# Minibinder variants against a DinB family protein

The binder covered a patch of a bacterial DinB family protein where helices met a stretch of loop. The helices presented lysines, arginines and aspartates alongside small alanines, while the loop carried further basic residues, prolines and a leucine.

Target sequence: MSPKKSAKKNAARKKPAAKRSASKAPDDARTFLRHSVATLAYRCGKATRGAPPEFAEFKAGPTTRTPIQILAHIGDLLDWALSQAEGKERWRNATPLPWEDEVKRFHAALKRFDTYLASKKTLHKPAERMFQGAIADSLTHTGQITMLRRLAGSHVRGENYSRADIRMGRVGADQSPPPERSEFD

Starting minibinder, 88 residues: GLTLAERFARQVRLADRESPELSAILDRLQNARNRKEAVRIADELYSAAMEKNGELGRIAGVYGVAVEQSEEGLEELKRILREARAQN

Here is the predicted structure of the unmutated complex.
Amino acid sequence: MSPKKSAKKNAARKKPAAKRSASKAPDDARTFLRHSVATLAYRCGKATRGAPPEFAEFKAGPTTRTPIQILAHIGDLLDWALSQAEGKERWRNATPLPWEDEVKRFHAALKRFDTYLASKKTLHKPAERMFQGAIADSLTHTGQITMLRRLAGSHVRGENYSRADIRMGRVGADQSPPPERSEFD
Amino acid sequence: GLTLAERFARQVRLADRESPELSAILDRLQNARNRKEAVRIADELYSAAMEKNGELGRIAGVYGVAVEQSEEGLEELKRILREARAQN
């Protein structure tokens, strides 16, 4: 849906009639959102990879959430995002699954959302709002998990993510390794 | 605590008692002929369960990935369904 904008505003500028870049491509905002989903898969996948079994319940302080609580919340955010996209918006708090199952759930929820974004189905909420809420919150929480990995003694190395081989549509646990010399302590 | 399989079995039995819709989807999933069909039905189970029983929905999401990854995942899913439902 690219409705003609107000004719008066466009008449003040000599606007070419033809070359909307979206005529053969996905909506730019939808495509960006889809790439951000792949980015989250890479970054949160890295944040969870290799965590020892005891990490799930690590308690950094009396008011902090544990890693399993944070990861389950990310899964809830992603289910919520899909519900927004479908026009059936529903928030549900999960009782966490065991850690490895919540990792699998994280990737499954991303896959369902990615599949919806890749389809021609209507987005019932603007893509930028689903980024602003669910995706951005999940990235913040990913950062919390990586900090907790350092505090718990099982750190994840820093990475220059601008060089990461992040690919739209690839949202599973099997991600490309970091490029050479892109990681640091 | 309960394993994922035990939690799944409990949610399957609950669905059979309380939801003809979910029970019908579980029937189709149990009898899926191959992984592609099972993945599609598991997606249906996810969507329907998230409306009524979020625990079942989230667990269906996990098993849907397992089925997509391997025949062993499909065999495990079907085993749990048969065992849970045989107790009714």

All structures and outcomes here were computed with a structural model and remain plausible but unmeasured predictions. Each step edited the incumbent, meaning the best design up to that point, and was ranked against it.

## 1. R58N

The interaction made by the R58N variant was predicted to lose strength against the starting design, which remained the incumbent. In binder helix 4, Arg58 had rested against the target's Ala94 and Arg105. Asn58 removed the like-charge pairing with Arg105 but no longer reached Ala94, and the salt bridge from binder Asp43 to target Arg112 also disappeared. Arginine's reach may have been worth more than the repulsion cost.

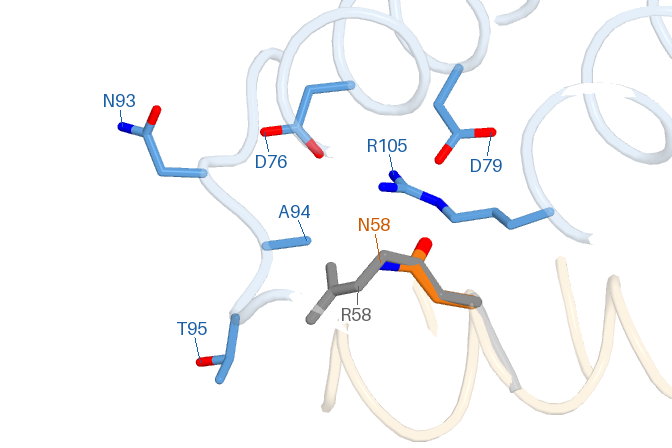
R58N near target Ala94 and Arg105, with the old side chain in gray, the new one in orange and target residues in blue. Throughout, dashed lines are the polar contacts of just the one model drawn; only those that persist from model to model count as bonds in the text.

## 2. G54D

If G54D were made, binding to the target would probably be improved. Gly54, in binder helix 4, had only grazed the target's Arg92, whereas Asp54 formed a salt bridge with it. That charge pair apparently outweighed the loss of binder Tyr46's packing against target Asp79 and of binder Met50's backbone hydrogen bond to Arg92. The edit was carried forward.

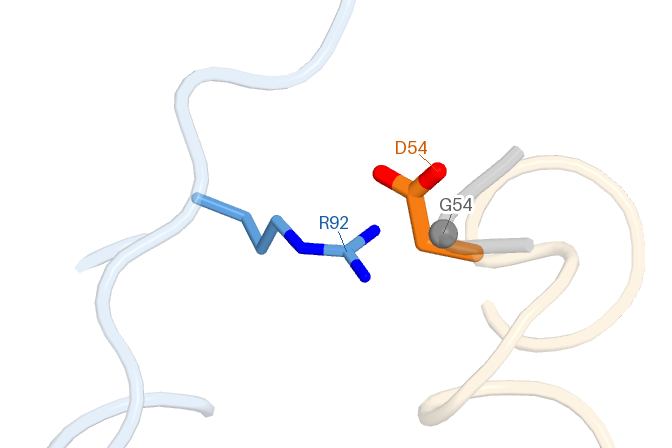
G54D beside target Arg92.

## 3. L4T

Our model suggested that L4T greatly enhanced recognition of the target, and the edit joined the incumbent. In binder helix 1, Thr4 kept leucine's contacts with target Leu97 and Asp101 and added a hydrogen bond to Asp101. A small hydroxyl-bearing side chain plausibly suited this carboxylate better than a hydrocarbon did.

Elsewhere, binder Tyr46 settled against target Ala108 and Ala109, and binder Ala66 against target Lys104, although binder Asp43 lost its salt bridge to target Arg112.

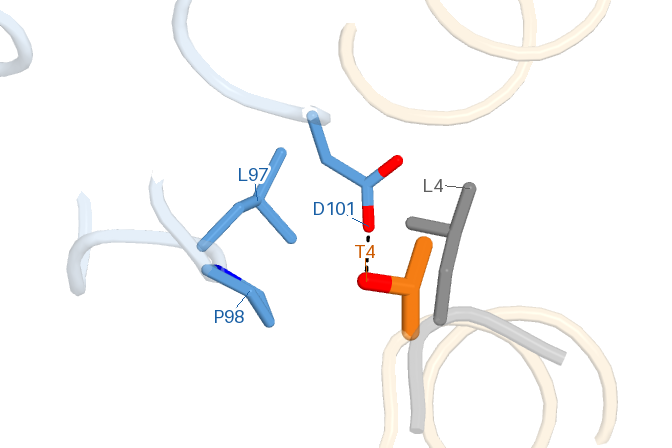
L4T with target Leu97, Pro98 and Asp101.

## 4. R7T+Q69L

The modelled interaction of the R7T+Q69L variant lost a great deal of strength against the incumbent, so neither edit was kept. Arg7, in binder helix 1, had lain against target Thr95 and hydrogen-bonded to the backbone of Thr95 and Pro96. Gln69, in binder helix 4, had only brushed target Lys104. Neither replacement held a lasting contact, and binder Tyr46 left target Ala109. Losing the arginine seemed the likelier cause, though this step did not separate the edits.

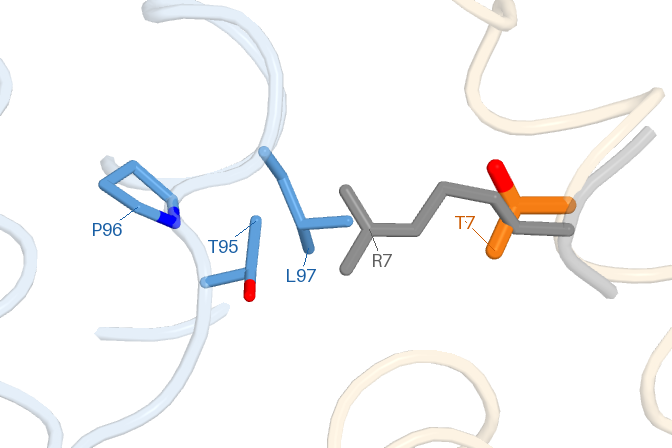
R7T with target Thr95, Pro96 and Leu97.

## 5. Q69Y

With Q69Y, binding would probably be about the same. The binder's Tyr69 leaned on target Lys104, which glutamine had scarcely reached. An aromatic ring can lie along a lysine's carbon chain, but the added contact brought no evident benefit, and Gln69 stayed.

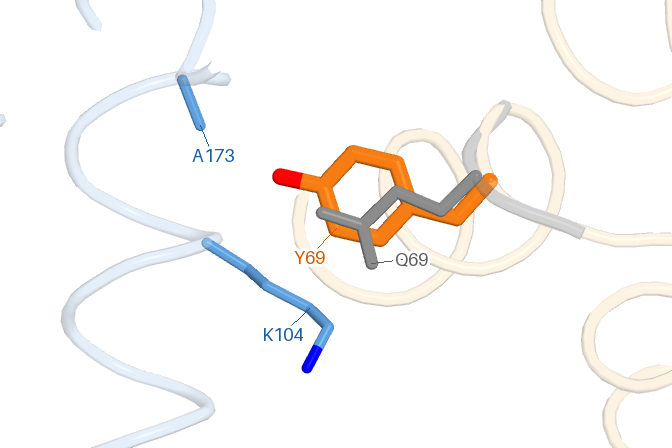
Q69Y with target Lys104 and Ala173.

## 6. E51I

Our model suggested that E51I had little effect on recognition of the target. Glu51, in a binder loop, had made a backbone hydrogen bond to target Arg90. Ile51 barely met that residue, while binder Tyr46 regained its packing against target Asp79. Either the changes offset each other or this loop contact mattered little. The incumbent was unchanged.

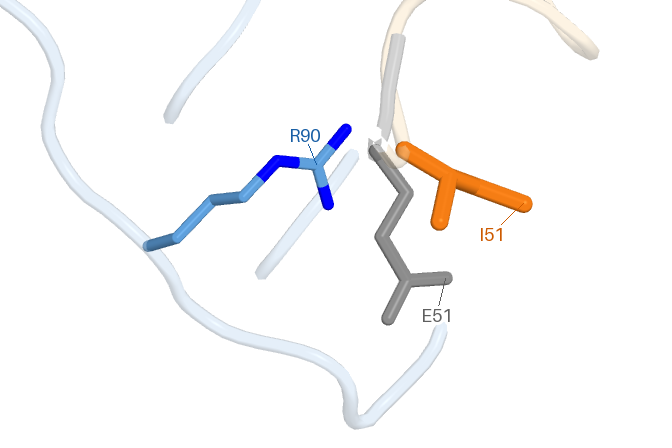
E51I beside target Arg90.

## 7. V62E+V65A

The V62E+V65A variant was predicted to interact far more weakly than the incumbent and was set aside. In binder helix 4, Val62 had nestled among target Asp101, Lys104 and Arg105, and Val65 against target Lys104 and Ala108. The variant could not be placed reliably on the target, so its contacts were unknown. Glutamate may have been repelled by Asp101, and alanine may have left a gap, but neither edit was tried alone.

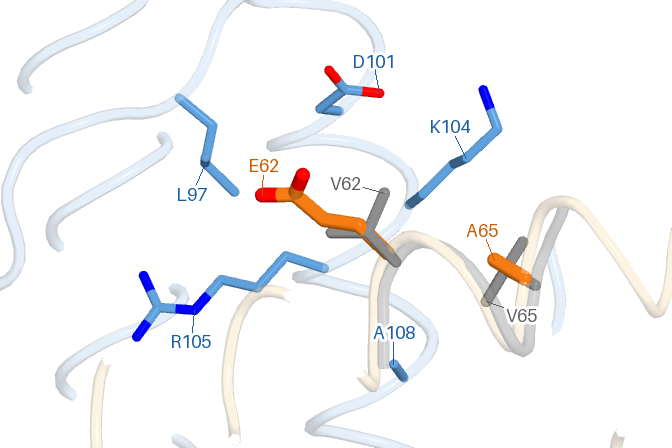
V62E+V65A laid onto the earlier design's pose, near target Asp101, Lys104, Arg105 and Ala108.

## 8. R7Y

If R7Y were made, binding would probably be severely compromised. The binder's Tyr7 only skimmed target Thr95 and Leu97, and arginine's hydrogen bonds to the loop backbone were gone. Binder Asp43 also lost the salt bridge it made with target Lys111 in the incumbent, and binder Tyr46 withdrew from target Ala108 and Ala109. A rigid ring seemed a poor substitute for a flexible hydrogen-bond donor, and Arg7 was retained.

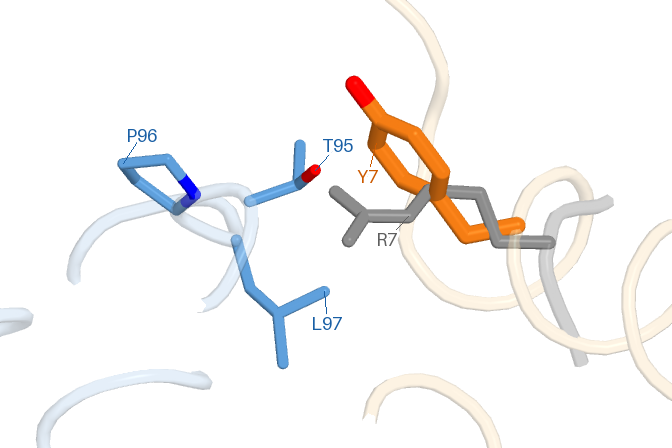
R7Y with target Thr95, Pro96 and Leu97.

## 9. M50D

Our model suggested that M50D hindered recognition of the target, and the edit was dropped. Met50, in binder helix 3, had lain against target Asp79 and made a backbone hydrogen bond to target Arg90. Asp50 had no persistent contact, perhaps because a short, negative side chain was unwelcome near Asp79. Binder Asp43 also parted from target Lys111, and binder Tyr46 from target Ala108 and Ala109.

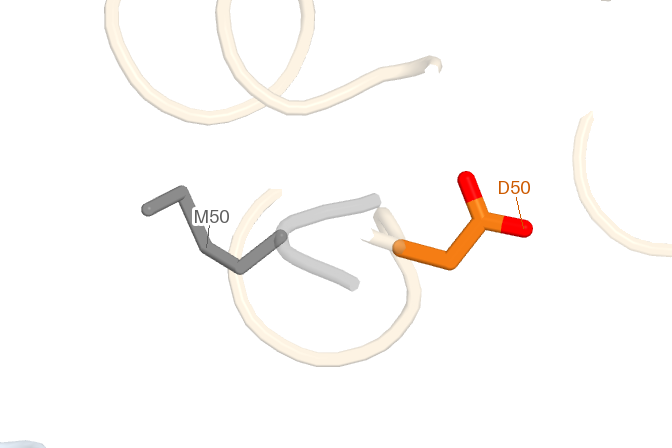
M50D, with the old binder laid onto the new pose and no target residue close enough to draw.

## 10. M50N+V62N

The computed interaction of the M50N+V62N variant fell far below the incumbent's in strength, and neither edit was kept. Polar amides replaced the hydrophobic binder side chains that had covered target Asp79 and the patch formed by target Asp101, Lys104 and Arg105. No trustworthy arrangement of the complex emerged. Lost nonpolar packing was a reasonable explanation, but each edit's share was unknown.

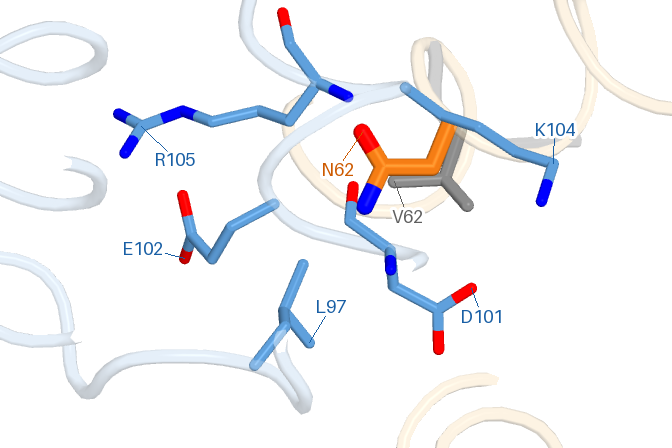
V62N laid onto the earlier design's pose, near target Asp101, Lys104 and Arg105.

## 11. R7M

With R7M, binding would probably be compromised, so Arg7 stayed. The binder's Met7 found nonpolar contact with target Leu97 but could not donate hydrogen bonds to the backbone of target Thr95 and Pro96. The salt bridge from binder Asp43 to target Lys111 was lost too. The setback was smaller than with tyrosine, possibly because the Leu97 contact gave partial compensation.

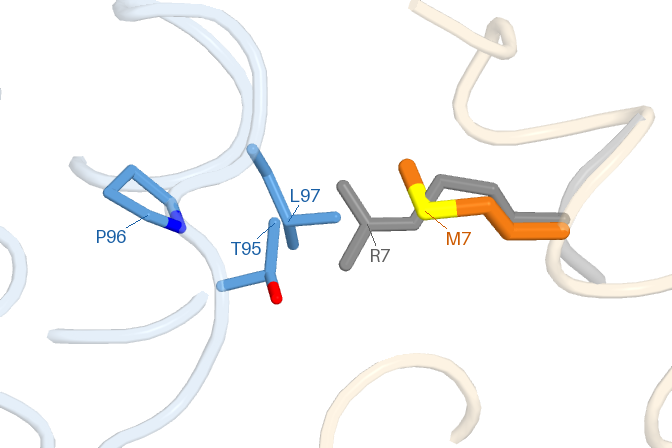
R7M with target Thr95, Pro96 and Leu97.

## 12. T4S+E51G

Our model suggested that T4S+E51G left recognition of the target about the same, and the incumbent stood. The binder's Ser4 gave up threonine's packing against target Leu97 and Asp101 but preserved the hydrogen bond to Asp101. Binder positions 50 and 51 both lost their backbone hydrogen bonds to target Arg90. Unless the edits masked each other, threonine's methyl group and the Arg90 bonds were dispensable.

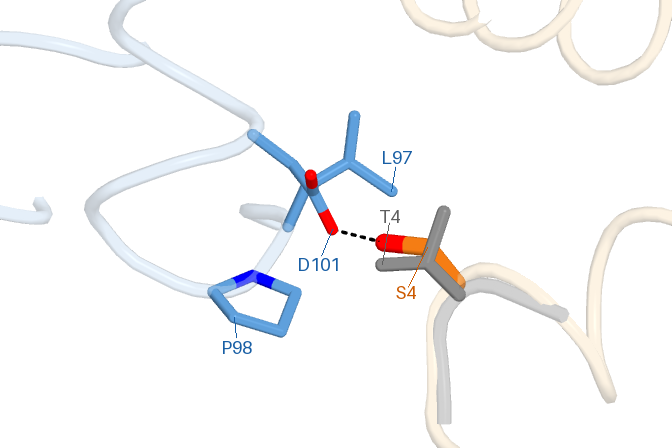
T4S with target Leu97, Pro98 and Asp101.

## 13. T4V+R7L

The interaction made by the T4V+R7L variant was predicted to lose much of the incumbent's strength, and the pair was rejected. The binder's Val4, shaped like threonine but lacking its hydroxyl, touched target Asp101 without a hydrogen bond. Binder Leu7 lost the bonds to the target's loop backbone and hardly reached its Leu97, while binder Tyr46 slipped off target Ala109. Removing these polar contacts from helix 1 likely caused the drop, though the edits' shares were unresolved.

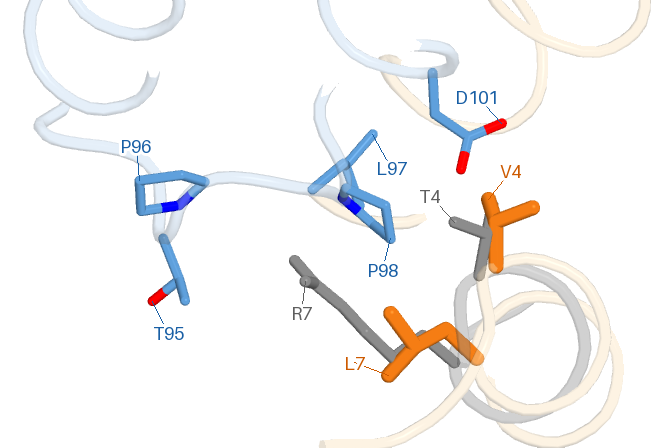
T4V+R7L with target Thr95, Pro96, Leu97 and Asp101.

## 14. T4N

If T4N were made, binding would probably be greatly weakened, so Thr4 was retained. The variant had no dependable placement, leaving no contacts to explain the result. Asparagine can form hydrogen bonds, so polarity alone seemed insufficient at binder position 4. Its amide may have lacked the geometry with which threonine and serine met target Asp101.

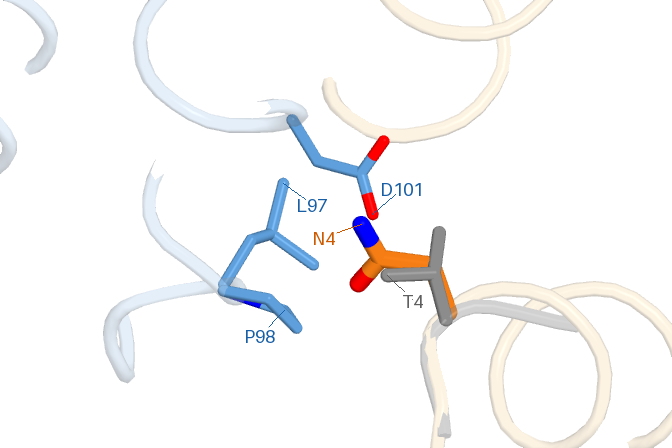
T4N laid onto the earlier design's pose, with target Leu97, Pro98 and Asp101.

## 15. D43F+A66S

Our model suggested that D43F+A66S enhanced recognition of the target, and both edits were carried forward. In binder helix 3, Phe43 exchanged a salt bridge with target Lys111 for packing against target Ala108 and Lys111. In binder helix 4, Ser66 hydrogen-bonded to target Lys104, which alanine had simply rested against. Binder Tyr46 also regained packing with target Asp79. The ring's nonpolar coverage, the new hydroxyl or both could have supplied the gain.

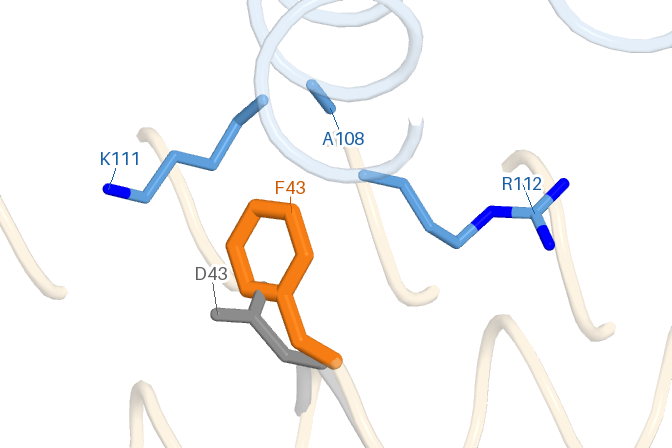
D43F with target Ala108, Lys111 and Arg112.

## 16. F43I+S47N

The F43I+S47N variant was predicted to roughly keep the interaction strength of the incumbent, which stayed in place. The binder's Ile43 did not maintain phenylalanine's contacts with target Ala108 and Lys111. A turn along the same helix, Asn47 lay against and hydrogen-bonded to target Arg112, which serine had only grazed. A loss at one position may have balanced a gain at the other.

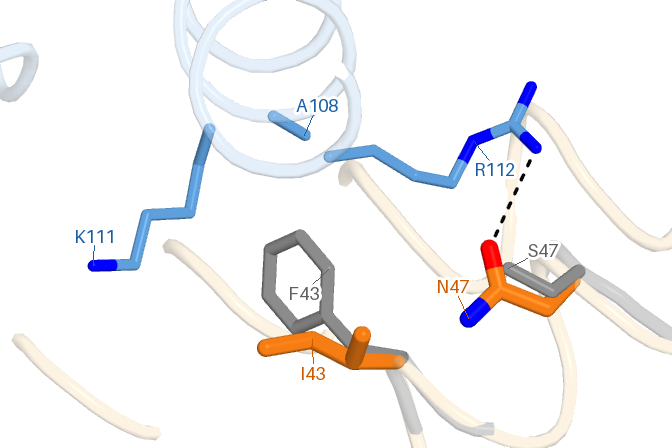
F43I+S47N with target Ala108, Lys111 and Arg112.

## 17. S66W

With S66W, binding would probably be much the same, and Ser66 was kept. The binder's Trp66 replaced the hydrogen bond to target Lys104 with packing against that residue. Lysine offers both a charged tip and a nonpolar stem, which may explain why such different side chains fared alike.

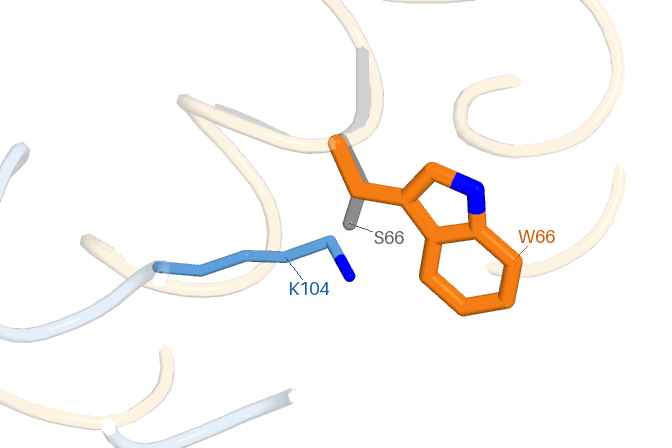
S66W beside target Lys104.

## The best design and what the target wanted

The best design was the incumbent from step 15, carrying L4T+D43F+G54D+A66S. It ranked far above the start in predicted binding, and its interface was modelled with confidence.

Final sequence: GLTTAERFARQVRLADRESPELSAILDRLQNARNRKEAVRIAFELYSAAMEKNDELGRIAGVYGVSVEQSEEGLEELKRILREARAQN

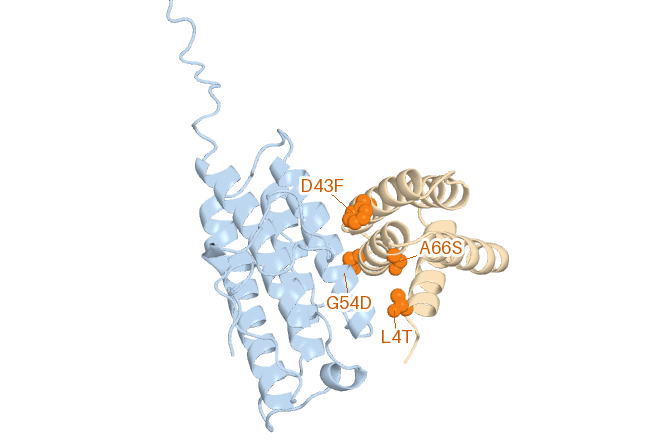
The whole final complex, with the target in pale blue, the binder in pale orange and side chains that differ from the start as orange spheres.

In binder helix 1, the predictions favored precise hydrogen bonding: threonine or probably serine at position 4 for target Asp101, and arginine at position 7 for the backbone of target Thr95 and Pro96. They also favored aspartate at binder position 54, opposite target Arg92.

Over the target's helices, the favored designs relied largely on packing, even against charged residues. Binder Met50 covered target Asp79, while binder Val62 and Val65 lay along the target helix from Asp101 to Ala108. Binder Arg58 reached target Ala94 and Arg105. Binder Tyr46, which was never edited, spanned target Asp79, Ala108, Ala109 and Arg112. The binder's Phe43 and Ser66 were favored as a pair, and its positions 51, 66 and 69 tolerated quite different side chains.

The predictions argued against replacing binder Arg7, putting leucine or asparagine at position 4, shortening Arg58 to asparagine, or placing aspartate at position 50. Polar replacements for binder Val62 also looked risky, although they were tried only alongside other edits.